Q: What is the target, and where does the binder sit?

A: It is a protein phosphatase 2C domain-containing protein from Chromobacteriaceae. The binder, a 64-residue minibinder, lays two helices across a site that combines acidic loops with an exposed, partly hydrophobic helix. All structures and binding outcomes here are computed predictions, not measurements.

Q: The target sequence is: MLRVEFHASVPKELEQPELNEDALAIDEAAGRFAVSDGASTAYDSRIWANMLTARFLQSPVVNHEWVTALIREYRASYDFDQLSWIQQSGIEQGAFATLLAAEFQPERVELELLCVGDSLAVLVENGTALKTFPYSHAEQFDVDPTLLSTRSDANEFITASQFYSQHSTTWSLHNNSVVLLMTDALGKWLLEASVKDHSTLQQLLTIGSEEEFKQLVMTLRETKQIKVDDTTLVRLAFGVKV

The starting binder is: LTKHDREVIRILETILMYIRMYFERVAGHLREALRTGDWREFKRKVESDLRDLIELIEEMLRKI

Predicted structure:
């Protein structure tokens, strides 16, 4: 009974939405949800972001074997010797992306969260932000995040024994709990602006259309309250509805 | 430096890396042409590589 109440993404380049490197995957029946932000400095990061979110829906245990299998799939998707010299170099440099992944466990009424990178999850109850993950302060967004990569040597952190304790958390949900998932531009704004203004969170809780979300994001960009970047929001609602 | 400044710097560094690679490729095409005498093939390869580079640079600049 965890449902997607709303989701939207506003690309950095409004007239070129195909360049949006944020990825979203949703399986309400399985209770699996994932957001990824592809790093803009890399060649295939949009493709990699989409692969990360899709694989989480199929297999929600993110470990070394999981990443290795996904890299193998990525490499099988092209014939290296048929690529241009640009494409070959881009593949050698590697693609990089975040992953914020959530799996709902209905028997325990718990949301299991995994985060590699700087996307943000927020648990809201009674209109108040009760928990945030992985960050709780806006300045934490100013540090370069850990990313998942198509380069095997860049993923060694996932083999550490403390990987899950450092990159995951579990939230108990209650009737009328709301969970927000968002990429870093919006996440930083929420943590920063909500210190001074409780209506900040209410805006994200009440948006009901993609056009409303686009207008909010455009206003925030024009007033320089967020950086101009691909901007994604997912709102999940939990409730016992008859 | 802000996080945005670091991102822009990384984009520019990537562009510079591709420019260096382009000149390395030109040098390789030159060595082949000196060996074979086929200067039409040299020109064709250099022009093709240059078009690819220009397209990449334009794409990367849009990311700033």
């Amino acid at each position: 009974m965890l449902r997607v109440e709303f989701h939207a993404s506003v690309p950095k380049e409004l007239e070129q939405p195909e360049l949006n490197e944020d990825a979203l995957a949703i399986d309400e029946a399985a209770g699996r949800f994932a957001v990824s932000d592809g790093a803009s400095t890399a060649y295939d990061s949009r493709i990699w972001a989409n692969m990360l979110t899709a694989r989480f829906l199929q297999s929600p245990v993110v470990n070394h074997e999981w990443v290795t299998a996904l890299i193998r799939e990525y490499r099988a998707s092209y014939d290296f010797d048929q690529l241009s010299w640009i494409q070959q170099s881009g593949i050698e440099q590697g693609a990089f992306a975040t992953l914020l992944a959530a799996e709902f466990q209905p028997e325990r009424v718990e949301l299991e969260l995994l985060c590699v990178g700087d996307s943000l999850a927020v648990l809201v109850e009674n209109g108040t932000a009760l928990k945030t993950f992985p960050y709780s302060h806006a300045e934490q967004f100013d540090v370069d995040p850990t990313l998942l990569s198509t380069r095997s040597d860049a993923n060694e952190f996932i083999t550490a024994s403390q990987f899950y304790s450092q990159h995951s958390t579990t939230w108990s949900l209650h009737n009328n709990s709301v969970v927000l998932l968002m990429t870093d531009a919006l996440g930083k704004w929420l943590l920063e602006a909500s210190v001074k203004d409780h209506s900040t969170l209410q805006q994200l809780l009440t948006i009901g259309s993609e056009e409303e979300f686009k207008q909010l994001v455009m206003t925030l960009r024009e007033t320089k309250q967020i950086k101009v970047d691909d901007t994604t929001l997912v709102r999940l609602a939990f409730g016992v509805k008859v | 430096l802000t996080k945005h400044d670091r991102e822009v710097i990384r984009i520019l560094e990537t562009i510079l890396m591709y420019i260096r690679m382009y000149f390395e490729r030109v040098a390789g095409h030159l060595r082949e042409a000196l060996r074979t005498g086929d200067w039409r093939e040299f020109k064709r390869k250099v022009e093709s590589d240059l078009r690819d580079l220009i397209e990449l640079i334009e794409e990367m600049l849009r990311k700033i």

How do they meet?

A: On the binder's first helix, K3, R6 and R10 reach target aspartates. Farther along, both binder helices surround target W85 and I86, and the binder's tail lies by target K12, E21 and S40. Each round mutates the baseline, the best binder so far.

Q: What does R6Q+D49N do in the first round?

A: The modelled interaction gets much weaker. Binder R6 has a salt bridge to target D144 and a hydrogen bond to the D142 backbone, whereas neutral glutamine only grazes D144. Binder N49 still rests on target W85, so the lost charge is the likelier cause.

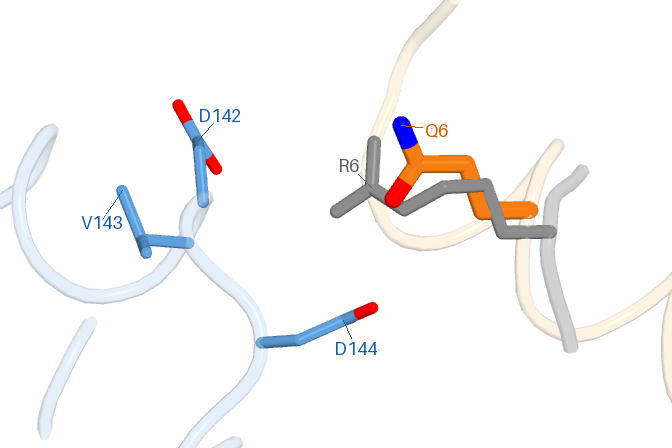
R6Q near target D142 and D144, with the old side chain gray, the new one orange and target residues blue. Here and below, any dashes link polar atoms that lie close in one sampled model; the text goes by what most predictions agree on, which may be fewer bonds.

Q: And R10W+R62K+K63Q?

A: It scores below the baseline. Binder position 10 gives up its salt bridge to target D144, and position 63 its bridge to target E21. Position 62 makes only glancing contact either way. Losing two charge pairs plausibly explains the drop.

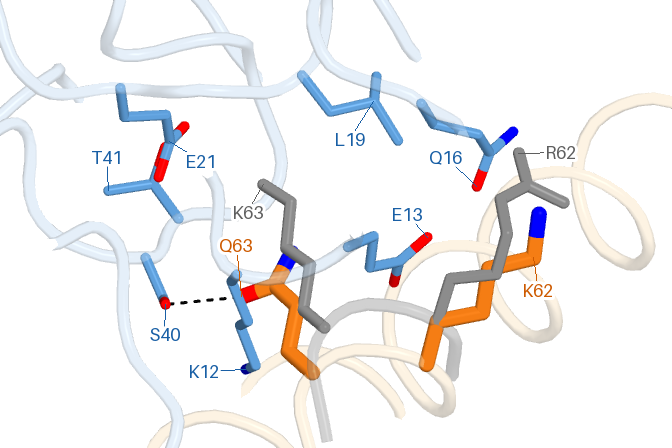
K63Q and R62K near target K12, Q16, E21 and S40.

Q: What about I11K+I64T?

A: The modelled interaction is essentially unchanged. Binder K11 brings a positive charge near target K12, and binder K63 loses touch with target S40, with no evident net cost. Position 64 bonds to target K12 through its backbone, which threonine does too.

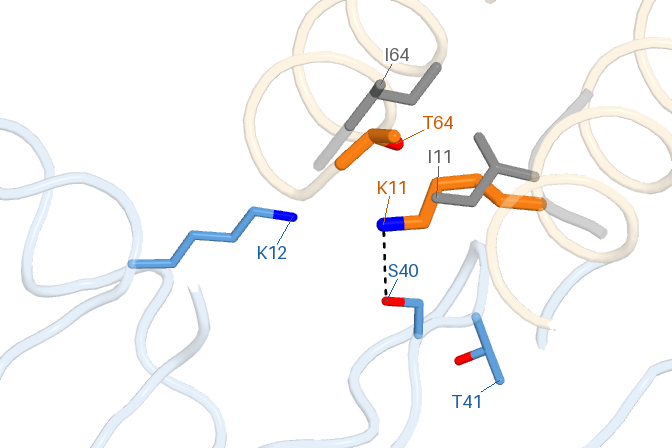
I11K and I64T near target K12, S40 and T41.

Q: How does Y18E+R25Q fare?

A: It scores far below the baseline, and no reliable binding arrangement is predicted. Binder Y18 lies against target I86 and S89, and binder R25 against target W85. Smaller polar side chains probably cover this patch poorly.

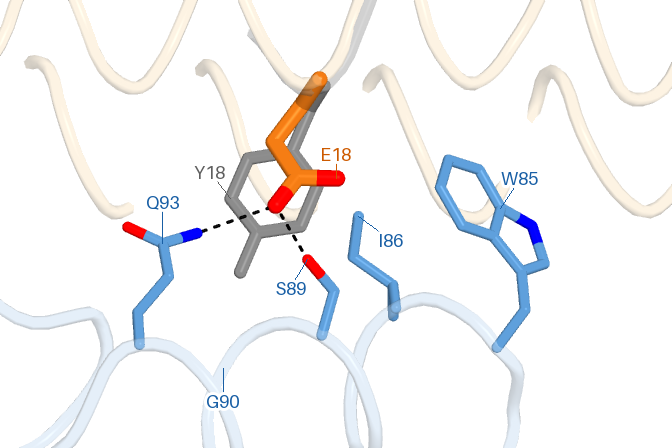
Y18E near target W85, I86, S89 and G90.

Q: What happens with D52L+L56F?

A: The modelled interaction gets much stronger, making this the new baseline. Binder D52 presses a negative charge against target W85, while leucine only brushes the area. Binder F56 keeps the contact with target I86, using a larger side chain. Binder Y18 now also reaches target W85, and binder M60 meets target T41, though binder D49 loses a hydrogen bond. A more nonpolar surround probably suits this patch, but neither mutation can take the credit alone.

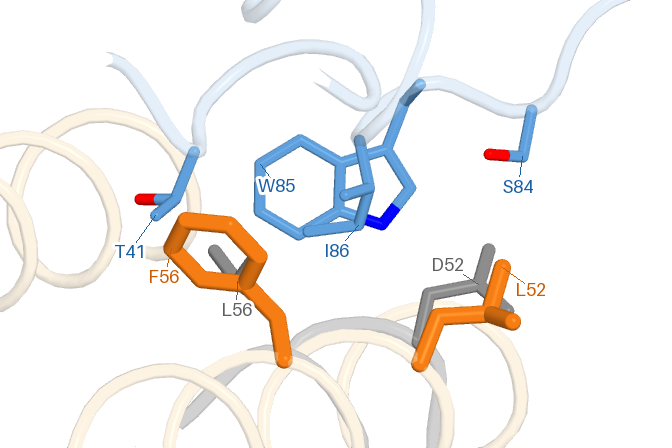
D52L and L56F near target T41, S84, W85 and I86.

Q: Next is E7Y+R25I.

A: That scores below the new baseline. Binder E7 forms a salt bridge with target K227, and tyrosine finds no lasting partner. Binder I25 still touches target W85, but binder Y18 no longer does. Either loss could contribute.

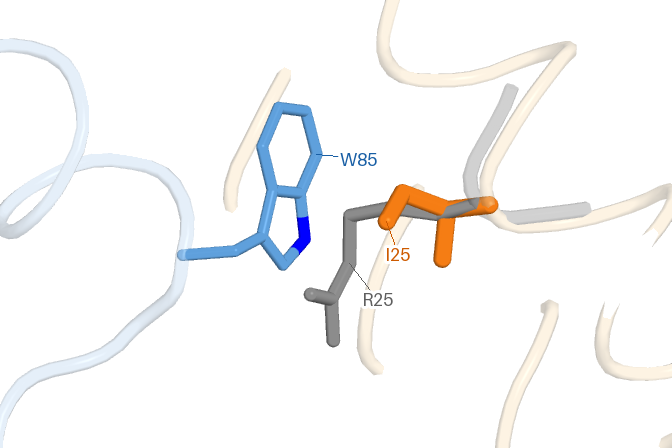
R25I beside target W85.

Q: What comes of K3R+E7H+D49N?

A: The modelled interaction weakens. Binder R3 preserves lysine's salt bridges to target D118 and D184, and binder N49 stays on target W85. Histidine at 7 drops the bridge to target K227, as tyrosine did, which suggests that this charge pair is useful.

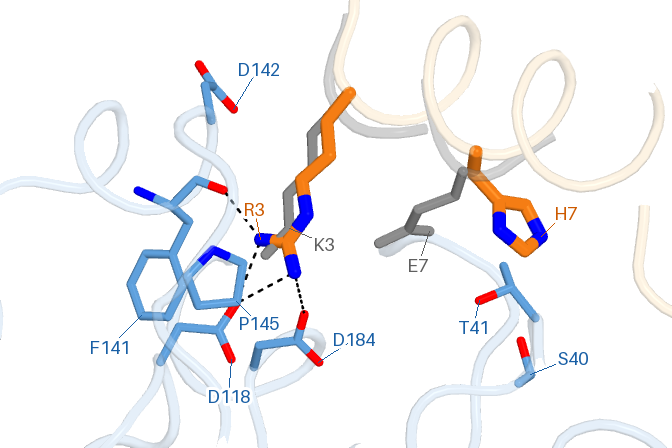
K3R and E7H, with target D118, F141, D142 and D184.

Q: And Y18F+M21K+E47M?

A: It scores above the baseline and replaces it. Binder F18 stays on target I86 and S89, giving up tyrosine's hydrogen bond to the G90 backbone and its contact with W85. Binder K21 lies along target S89 as methionine did, and adds a salt bridge to E92. Binder T14 gains a hydrogen bond to target Q93, while position 47 stays clear of the target. The new polar links may explain the gain, though no mutation is isolated.

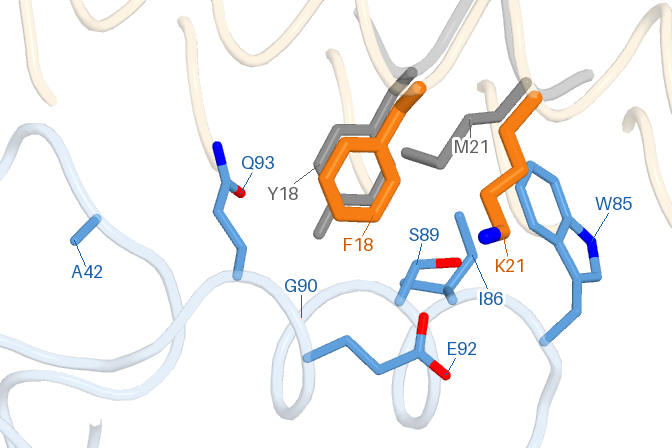
Y18F and M21K near target I86, S89, G90 and E92.

Q: What does K3I+R10Y+F18W give?

A: A much weaker modelled interaction. Binder I3 cannot pair with target D118 and D184, nor binder Y10 with target D144. Binder W18 touches more of the target helix, but the links to target E92 and Q93 disappear. Extra surface apparently cannot make up for the missing charge pairs.

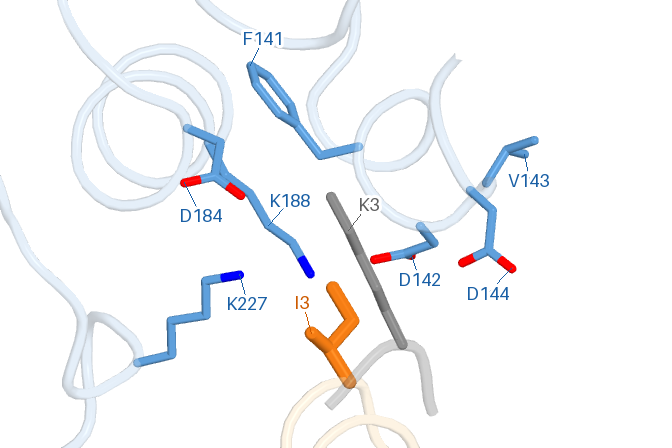
K3I near target F141, D142, D184 and K227.

Q: How about Y22R+D49E?

A: It falls far below the baseline, with no dependable pose predicted. Binder Y22 and D49 both lie against target W85. Trading a ring for a charge and lengthening the neighbouring acid may spoil the fit around that tryptophan.

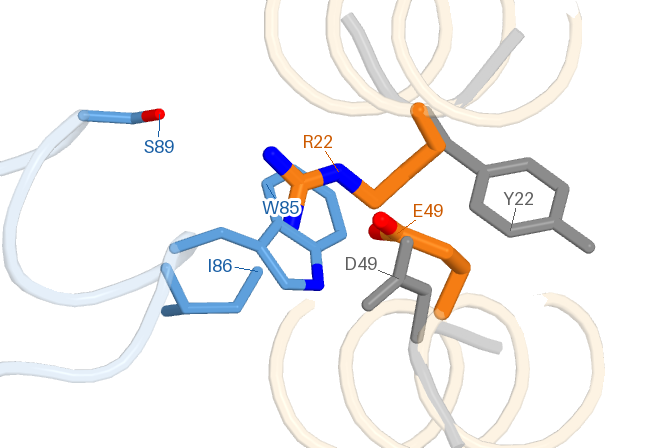
D49E and Y22R laid onto the earlier design's pose, near target W85, I86 and S89.

Q: Where does F18P+R25K+K63R land?

A: Far below the baseline. Binder P18 keeps target I86 but loses S89, and proline tends to distort a helix. Binder K25 stays on target W85, though binder L53 leaves it. Binder R63 exchanges the salt bridge to target E21 for hydrogen bonds to the S40, A42 and Y43 backbone. The proline is a likely culprit, but perhaps not the only one.

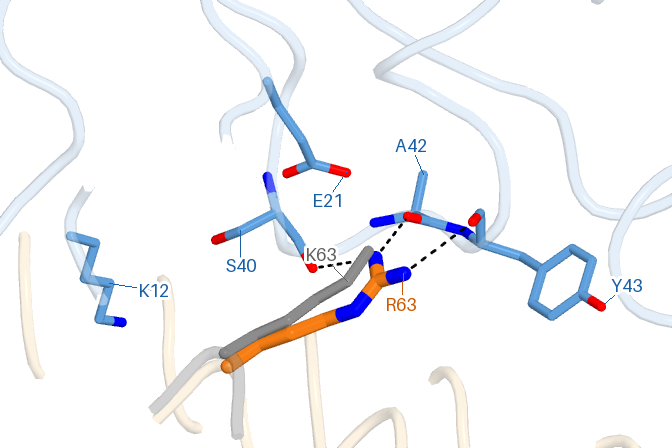
K63R near target E21, S40, A42 and Y43.

Q: What about K3Y+K21Y+L52D?

A: The modelled interaction gets much weaker. Binder Y3 merely leans on target K227, abandoning the bridges to D118 and D184. Binder Y21 bonds to target Q93 but forfeits the E92 bridge, and aspartate at 52 puts a charge back against target W85. All three could hurt.

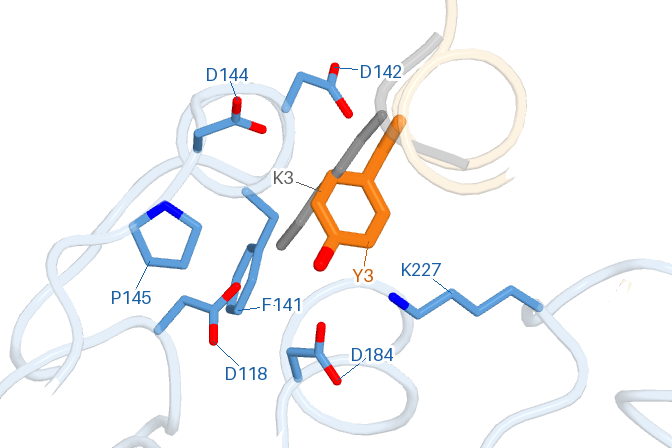
K3Y near target D118, D184 and K227.

Q: And R6H+T14S?

A: This scores below the baseline. Binder S14 keeps threonine's hydrogen bond to target Q93. Binder H6 touches target D144 but lacks arginine's salt bridge and its bond to the D142 backbone. Together with the glutamine variant, that points to a need for a long, positive side chain.

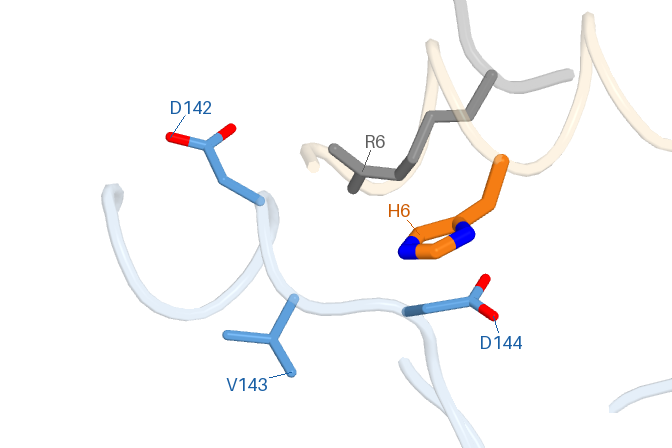
R6H near target D142, V143 and D144.

Q: What follows from Y22M+F56L+K63S?

A: A weaker modelled interaction. Binder M22 and L56 still touch target W85 and I86 respectively, although without aromatic rings. Binder S63 keeps the backbone bond to target K12 but reaches neither E21 nor S40. That is the clearest loss, though the rings may matter too.

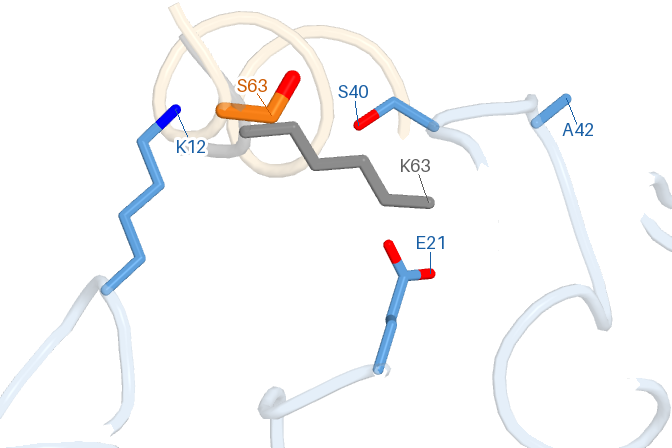
K63S near target K12, E21 and S40.

Q: How does R25Y+M60L do?

A: It scores far below the baseline. Binder Y25 rests on target W85 as arginine did, and leucine at 60 loses only a faint touch on target S40 and T41. The contacts do not explain so large a drop.

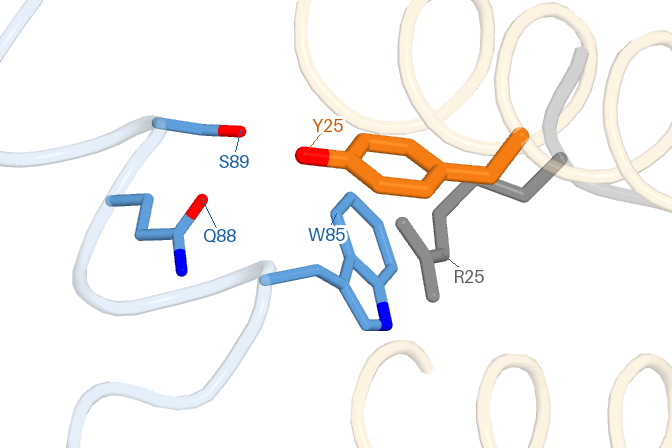
R25Y near target W85, Q88 and S89.

Q: And F18E+R25L+L53R?

A: The modelled interaction becomes much weaker, and no trustworthy pose emerges. In the baseline, binder F18 covers target I86 and S89, while binder R25 and L53 flank target W85. Putting charges at 18 and 53 probably disrupts this nonpolar packing.

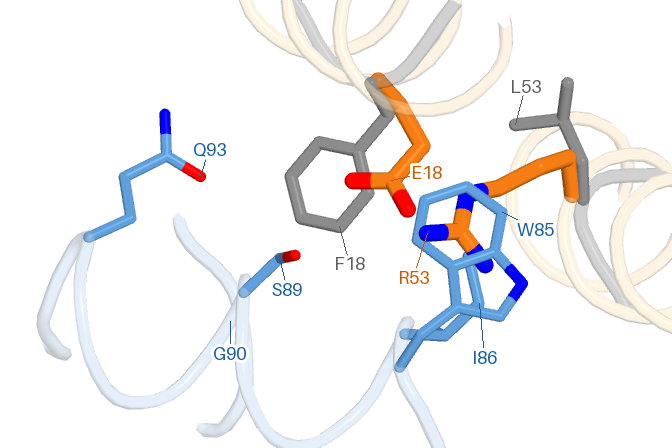
F18E and L53R laid onto the earlier design's pose, near target W85, I86 and S89.

Q: Which design is best overall?

A: The one carrying D52L+L56F and Y18F+M21K+E47M. It scores far above the start, with a confidently predicted interface.

Its sequence is: LTKHDREVIRILETILMFIRKYFERVAGHLREALRTGDWREFKRKVMSDLRLLIEFIEEMLRKI

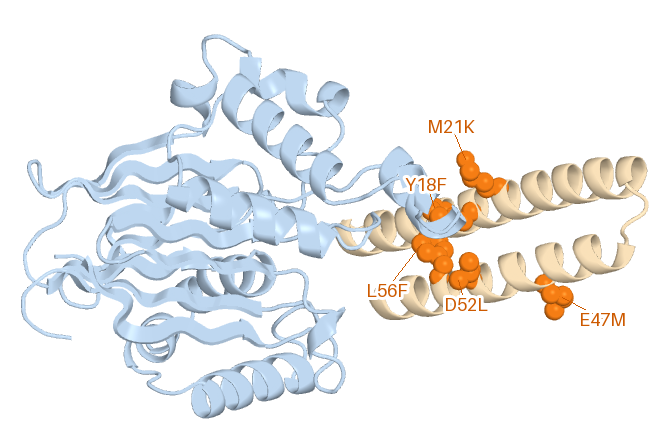
The final complex, target pale blue and binder pale orange, with side chains that differ from the start as orange spheres.

Q: What does this target want from a binder?

A: The predictions favor positive side chains facing its acidic residues: binder K3 for target D118 and D184, binder R6 and R10 for target D144, binder K21 for target E92, and binder K63 for target E21. Binder E7 also seems worth keeping, although its bridge to target K227 is not evident in the final model.

Around target W85 and I86, they favor a largely nonpolar surround of binder F18, Y22, L52, L53 and F56, edged by R25 and D49. Every design that replaces binder R25 scores below its baseline, even when the contact survives, though always alongside other mutations.

The predictions argue against neutral residues at binder positions 3, 6 and 10, charges at 18, 22, 52 or 53, and proline within the first helix. Because the mutations come in groups, these patterns are firmer than the verdict on any single residue.